The starting design is a helical minibinder of 70 residues, set against organomercurial lyase from Deinococcus. Every structure and outcome here is computed, with no experimental confirmation.

Target: MTTATSLPTELLKALGTDGTLTRTRLLQEAVSFTPTRHRVSTASGSVFYTHCTLDTLLLPLVLNEDVHVETTPPNTVRPIILDIQSGQVSGPEGTVISVPVRVDTGPVQQRFCPYSNAFVDREAYDAWAAQSPVSTQGLSLEDAQGWAVALVSQLTPESDDQDTSLGCC

Starting binder: QKKLSISEFLELMSAMGAYAKNNGILSEEMLRVMEKYGISLEILEKFLEFMLKNGYTFEAFKEFYKKYLQ

Structure prediction before any mutation:
Amino acid sequence: MTTATSLPTELLKALGTDGTLTRTRLLQEAVSFTPTRHRVSTASGSVFYTHCTLDTLLLPLVLNEDVHVETTPPNTVRPIILDIQSGQVSGPEGTVISVPVRVDTGPVQQRFCPYSNAFVDREAYDAWAAQSPVSTQGLSLEDAQGWAVALVSQLTPESDDQDTSLGCC
Amino acid sequence: QKKLSISEFLELMSAMGAYAKNNGILSEEMLRVMEKYGISLEILEKFLEFMLKNGYTFEAFKEFYKKYLQ
Repeated sequence: MTTATSLPTELLKALGTDGTLTRTRLLQEAVSFTPTRHRVSTASGSVFYTHCTLDTLLLPLVLNEDVHVETTPPNTVRPIILDIQSGQVSGPEGTVISVPVRVDTGPVQQRFCPYSNAFVDREAYDAWAAQSPVSTQGLSLEDAQGWAVALVSQLTPESDDQDTSLGCC
Repeated sequence: QKKLSISEFLELMSAMGAYAKNNGILSEEMLRVMEKYGISLEILEKFLEFMLKNGYTFEAFKEFYKKYLQ
């Protein structure tokens, strides 16, 4: 059984190099080159997409910027609206965030990201989870935010030069 | 040249990447990004050629940005 503390560490190790993960690498893995169900709008007016709902909770912590999120549950058309301001997530009461119970070997974008989604309530999550080929758990919004904080707290620091080289390369 | 913030860089990367992977179709979002960042059709044509040669990856976009957009 994977605890909330161990799963963020497992994901970090799967994404990282030699058990370490930088801010730059996390951004590379989280941001999609194609539109997805997970649209992020920053307070400064930038818009981009992520591979899963968990990514939308991670990015404002990494970017140090407030964001508005439109994350659409699989096989639906109505997005769930999340707002992250000063590191505090808010959204509709009853929102459930799915997360795989373990980090399988293989590409994270294939083995983990498709199974981290938002749902309007527990009933919607349970119905989806019953058909999922990957075992998941359904977290409250607050618990999912805690996972995001735990992962980001374990990132390996980068120099300011390396951080700015992402945007200036 | 003005230095982009990380979030601006990600927006540009996301929009240009989608444009390249979707056969160069100019969406409303790509048009907005072109206006916001001053991206010309000539630059987009060079970008398509660059991505076909170097792959559709985050690292390839960083190389293109450094060479043509800084």

The binder sits mainly on its first and fourth helices. From helix 1, Ile6, Phe9, Leu10 and Met13 lie against a hydrophobic surface formed by target Val31, Phe33, Phe48, Leu63 and Leu166. Helix 4 reaches target Gln28 and the C-terminal tail, while helix 2 hydrogen-bonds to target Gly45 and Tyr49.

## Round 1

Predicted gain, loss or no change from I6E+N23G?

Result: Essentially no change, so the starting design stays.

In helix 1, Ile6 rests on target Leu63, whereas Glu6 forms a salt bridge with target Arg23 and touches Leu166. The charge pair may offset the lost hydrophobic contact. Binder loop position 23 has no lasting contact either way.

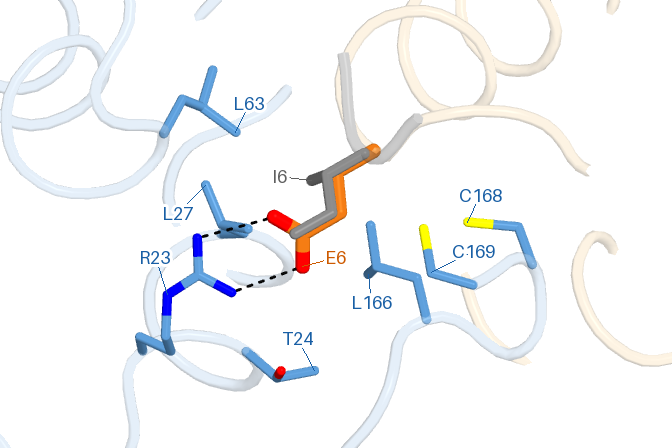
I6E near target Arg23, Leu63 and Leu166, with the old side chain gray, the new one orange and target residues blue. In every panel, a dashed line is a polar contact in that particular model; a bond that most other predictions lack is treated as absent in the text.

## Round 2

How does F9M+M13L+S14L+E29R look for binding?

Result: Very poor; predicted binding deteriorates sharply.

The variant has no reliable placement. It replaces the helix 1 side chains facing target Leu166, Val31, Phe33 and Phe48, along with Glu29, which hydrogen-bonds to target Tyr49. Any of these could be responsible.

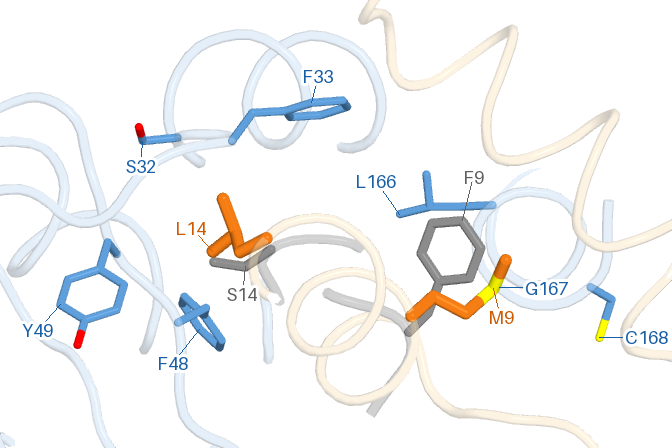
S14L and F9M, laid onto the earlier pose, near target Phe33, Phe48 and Leu166.

## Round 3

Does L4I+Y37K+K62R improve binding, or is it a liability?

Result: It's predicted to be a serious liability.

No convincing complex emerges. Beforehand, binder Leu4 has no stable contact, Tyr37 grazes target Ser46, and Lys62 lies against target Cys169. Such modest contacts do not explain so large a loss.

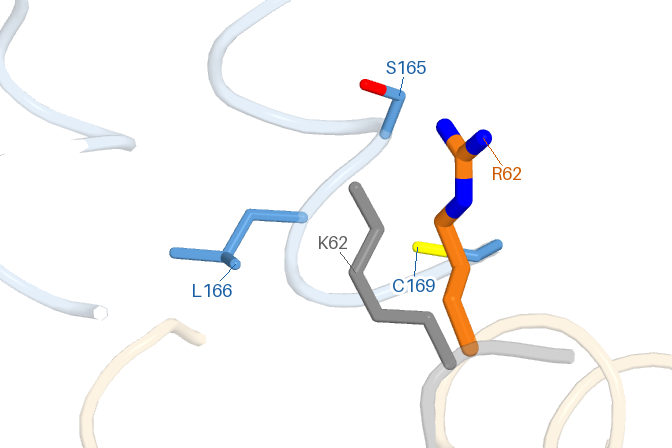
K62R, laid onto the earlier pose, beside target Ser165, Leu166 and Cys169.

## Round 4

Does the K2R+F9H variant gain or lose affinity for the target?

Result: It gains predicted affinity and becomes the best design so far.

His9 keeps a ring against target Leu166, and binder position 2 remains unengaged. The binder shifts: Ile6 leaves target Leu63 for Thr24 and Gln28, and Leu10 reaches target Leu27, while hydrogen bonds to target Glu65 and Val47 disappear. The new seating may account for the gain.

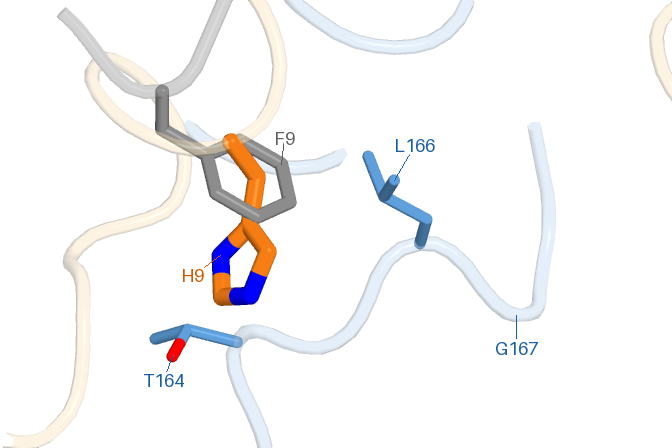
F9H beside target Thr164, Leu166 and Gly167.

## Round 5

Predicted gain, loss or no change from Q1N+L26V?

Result: Loss.

Neither binder loop position holds a contact with the target, before or after, so the interface offers no explanation.

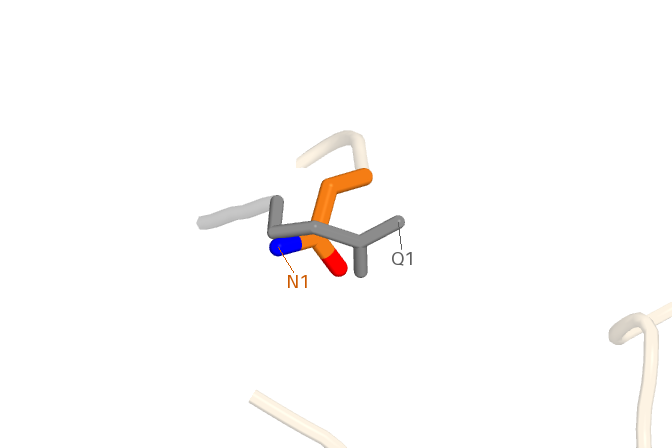
Q1N, with no target residue close enough to be drawn.

## Round 6

How does I6L+H9F+L48R look for binding?

Result: Promising; predicted binding improves, making this the best design so far.

The binder shifts again. Where Ile6 meets polar target Thr24, Gln28 and Thr164, Leu6 nestles against Leu27 and Leu63, plausibly a better match for a hydrocarbon side chain. The restored Phe9 lies on target Cys168, and binder Ser7 and Glu11 recover their hydrogen bonds to target Glu65 and the Val47 backbone. Position 48, in helix 3, stays off the interface.

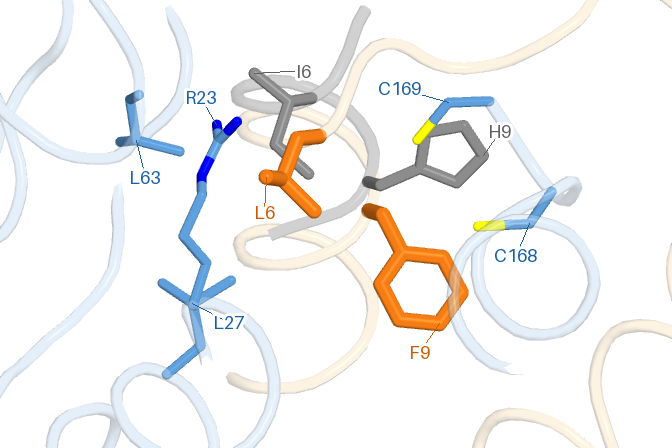
I6L and H9F, with the old binder laid onto the new pose, near target Leu27, Leu63 and Cys168.

## Round 7

Does E8Q+Y56S improve binding, or is it a liability?

Result: It's a predicted liability.

Position 8 goes from brushing target Ser46 to bonding with it through the binder backbone, and Ser56 sits closer against target Phe33 than Tyr56 does. However, binder Ser14 loses its hydrogen bond to target Ser32. New contacts alone do not guarantee a gain.

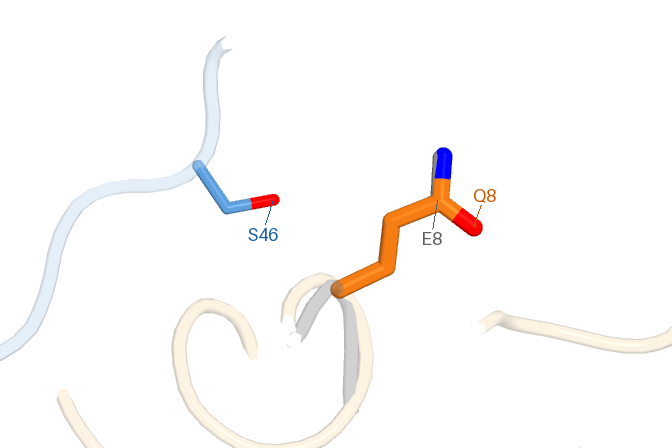
E8Q beside target Ser46.

## Round 8

Does the E11D+Y37L variant gain or lose affinity?

Result: It loses predicted affinity.

The shorter Asp11 keeps Glu11's contacts with target Ser46 and Val47, while Leu37 gives up a faint touch on Ser46. Despite new contacts elsewhere, binder Ser14 and Lys36 lose their hydrogen bonds to the target backbone at Ser32 and Gly45, which may be the cost.

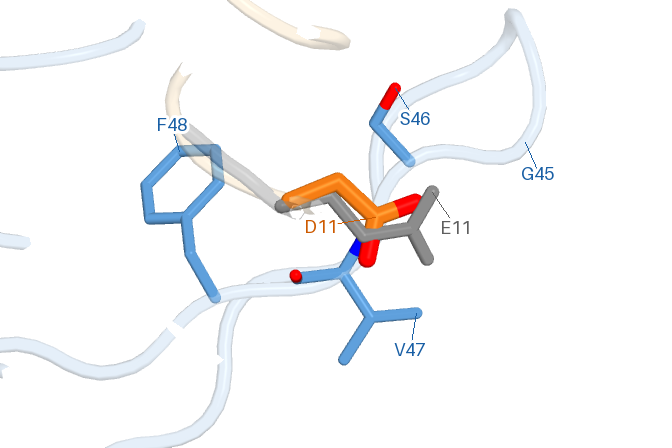
E11D beside target Gly45, Ser46, Val47 and Phe48.

## Round 9

Predicted gain, loss or no change from S14D+A18S+R32Y+K66E?

Result: A large loss.

The binder finds no dependable position. Beforehand, Ser14 touches target Ser32 and Phe48, Ala18 pairs backbones with target Phe33, and binder Arg32 and Lys66 only skim the surface. Placing Asp14's charge beside an aromatic ring could be costly, though it is not tested alone.

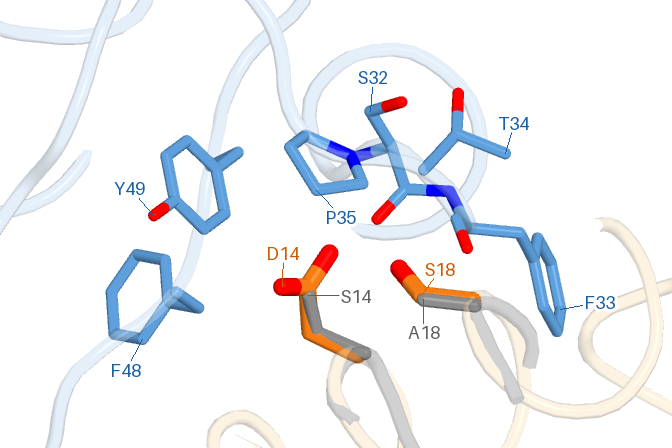
S14D and A18S, laid onto the earlier pose, near target Ser32, Phe33 and Phe48.

## Round 10

How does M13Y+S14A+Y56L+K62N look for binding?

Result: Promising; predicted binding improves, and all these mutations enter the best design so far.

Tyr13 keeps Met13's contact with target Phe33, though not Val31, and Leu56 leans on Phe33 where Tyr56 only grazes it. Ala14 surrenders the hydrogen bond to target Ser32. In helix 4, Asn62 retains Lys62's contact with target Leu166 and adds hydrogen bonds to the Ser165 and Gly167 backbone. A short amide suits exposed backbone, but the credit cannot be divided.

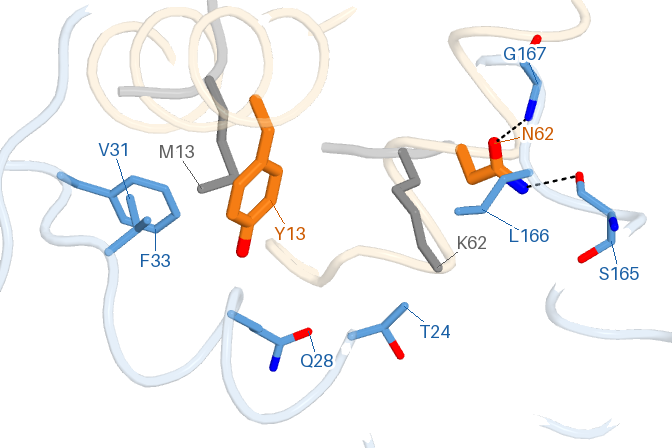
K62N and M13Y near target Phe33, Ser165, Leu166 and Gly167.

## Round 11

Does L4Q+L10Y+E11R+E29N improve binding, or is it a liability?

Result: It's predicted to be a major liability.

The variant's placement is uncertain. Leu10 normally fits among target Leu27, Val31 and Phe48, where tyrosine may be too bulky, and Arg11 reverses the charge of a side chain bonded to target Ser46 and Val47. Binder Leu4, backbone-bonded to target Cys169, and the peripheral Glu29 change too.

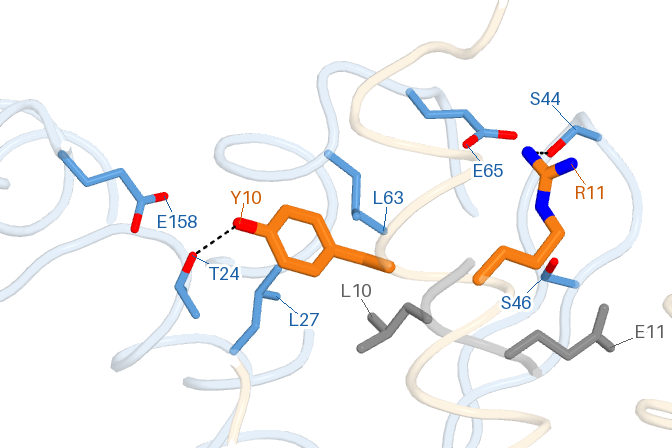
L10Y and E11R, with target residues including Leu27, Ser46 and Leu63.

## Round 12

Does the E29Y+K36T variant gain or lose affinity?

Result: It loses predicted affinity.

In helix 2, Tyr29 turns a glancing contact with target Val47 into packing and a hydrogen bond. Thr36, probably too short, drops Lys36's bond to the target Gly45 backbone. That bond also disappears in round 8, hinting that it matters.

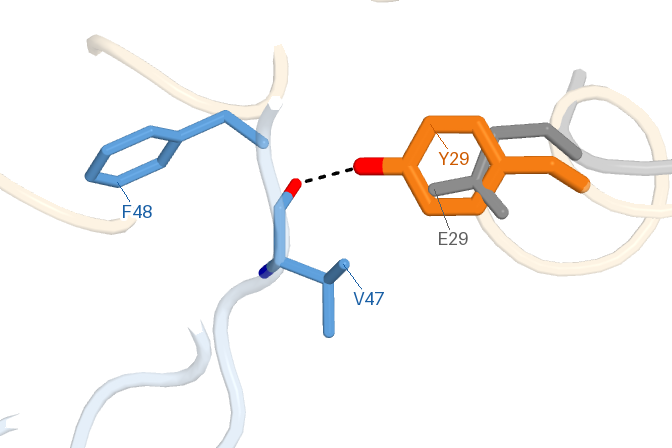
E29Y beside target Val47 and Phe48.

## Round 13

Predicted gain, loss or no change from E29S+F58Y+N62D?

Result: A large loss.

Tyr58 preserves Phe58's contacts with target Thr24, Leu27 and Gln28, and Ser29 loses only a light touch on target Val47. Asp62 abandons target Ser165 and Gly167 for Thr164, and binder Leu4, Tyr65 and Lys66 lose tail contacts too. Unlike asparagine, charged aspartate cannot donate a side-chain hydrogen bond, making it the likeliest cause.

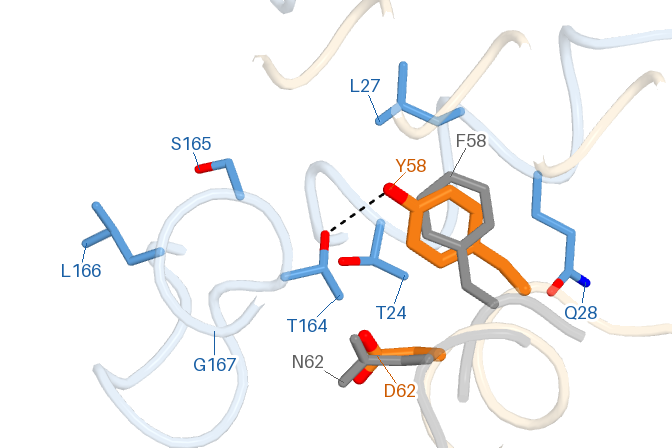
F58Y and N62D near target Leu27, Gln28, Ser165 and Gly167.

## Round 14

How does S7M+F9L+K66M look for binding?

Result: Very poor; predicted binding falls steeply.

Met7 packs among target Thr42, Phe48, Leu63 and Glu65 but cannot replace Ser7's hydrogen bonds to Ser44 and Glu65. Leu9 loses Phe9's hold on target Leu166 and Cys168, and Met66 lacks Lys66's bond to target Ser165. The binder shifts, and its added packing apparently fails to compensate.

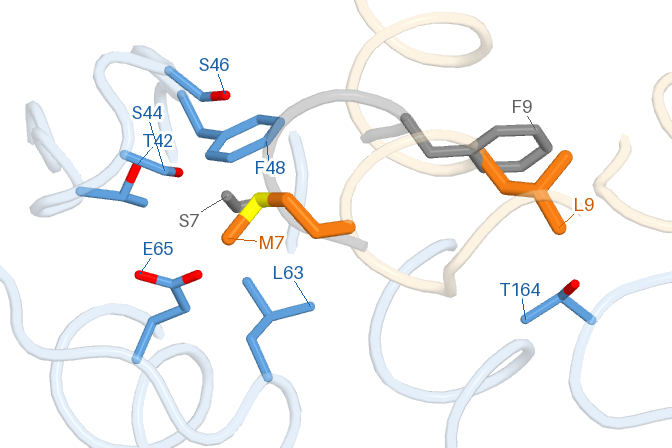
S7M and F9L, with target residues including Ser44, Phe48 and Glu65.

## Round 15

Does F9Y+L56A improve binding, or is it a liability?

Result: It's a predicted liability.

Tyr9 keeps Phe9's packing and adds a hydrogen bond to the target Gly167 backbone. Ala56 scarcely reaches target Phe33, which Leu56 rests against. That thinner packing may outweigh the new bond, although neither mutation is isolated.

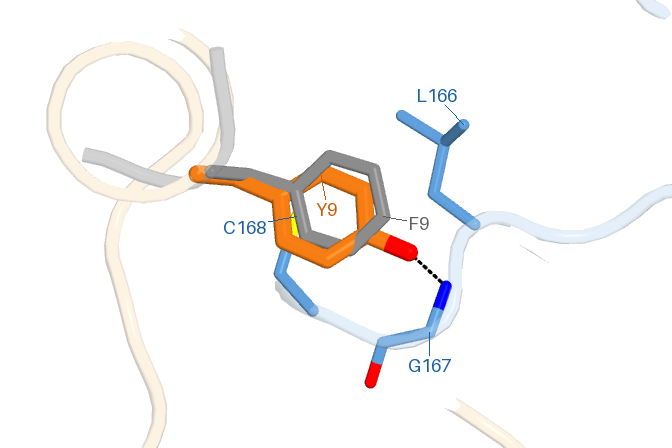
F9Y beside target Leu166, Gly167 and Cys168.

## Round 16

Does the E8L+G17I+N62Y variant gain or lose affinity?

Result: It loses a great deal of predicted affinity.

Leu8 trades a backbone bond to target Ser46 for packing on Ser44 and Ser46. Ile17 presses on target Phe33, which Gly17 only brushes, and binder Leu56 loses that ring. Tyr62 bonds to target Asp163 instead of Ser165 and Gly167. As in round 13, replacing Asn62 accompanies a looser hold on the tail.

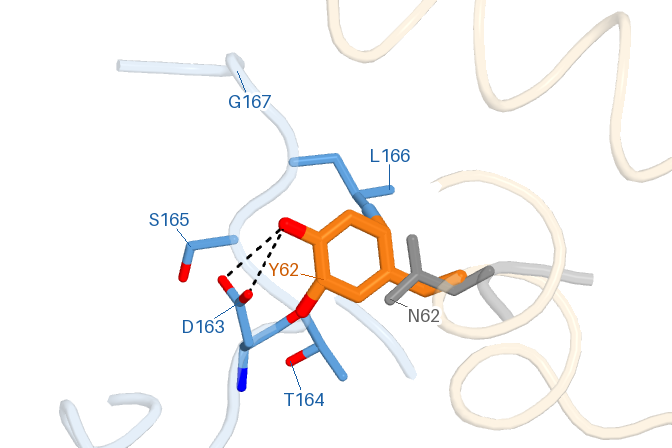
N62Y beside the target stretch from Asp163 to Gly167.

## What the target wants

The best design overall comes from round 10. It carries K2R+I6L+M13Y+S14A+L48R+Y56L+K62N and is predicted to bind far better than the start, with a confidently modelled interface.

Final binder: QRKLSLSEFLELYAAMGAYAKNNGILSEEMLRVMEKYGISLEILEKFREFMLKNGLTFEAFNEFYKKYLQ

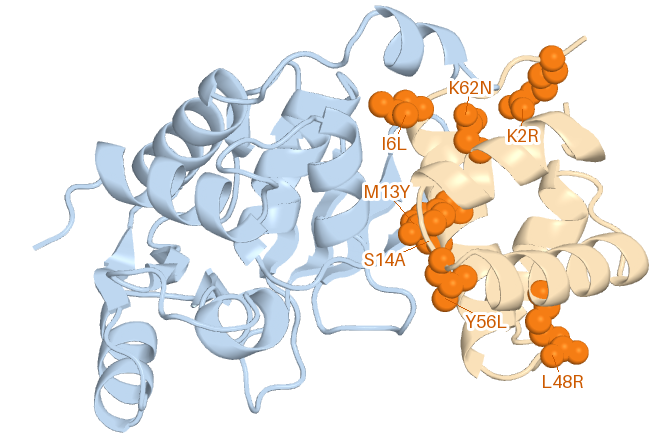
The final complex, with the target pale blue, the binder pale orange and side chains that differ from the start as orange spheres.

The predictions favor a hydrophobic center. Binder Leu6 and Leu10 cover target Leu27, Val31, Phe48 and Leu63, with Phe58 alongside at Leu27 and Gln28. An aromatic ring at position 9 meets the target's tail, while Tyr13 and Leu56 lie against target Phe33.

Around that center, they favor polar side chains of the appropriate reach: a small Ser7 for target Ser44 and Glu65, Glu11 for Ser46 and Val47, and a long Lys36 for Gly45. The target's tail backbone suits a neutral amide at binder position 62, supported by Lys66.

Since every variant combines mutations, the warnings are tentative. The predictions argue against aspartate or tyrosine at 62, extra bulk at 7 or 10, added charge at 14, shrinking 36 or 56, and trading established hydrogen bonds for more packing.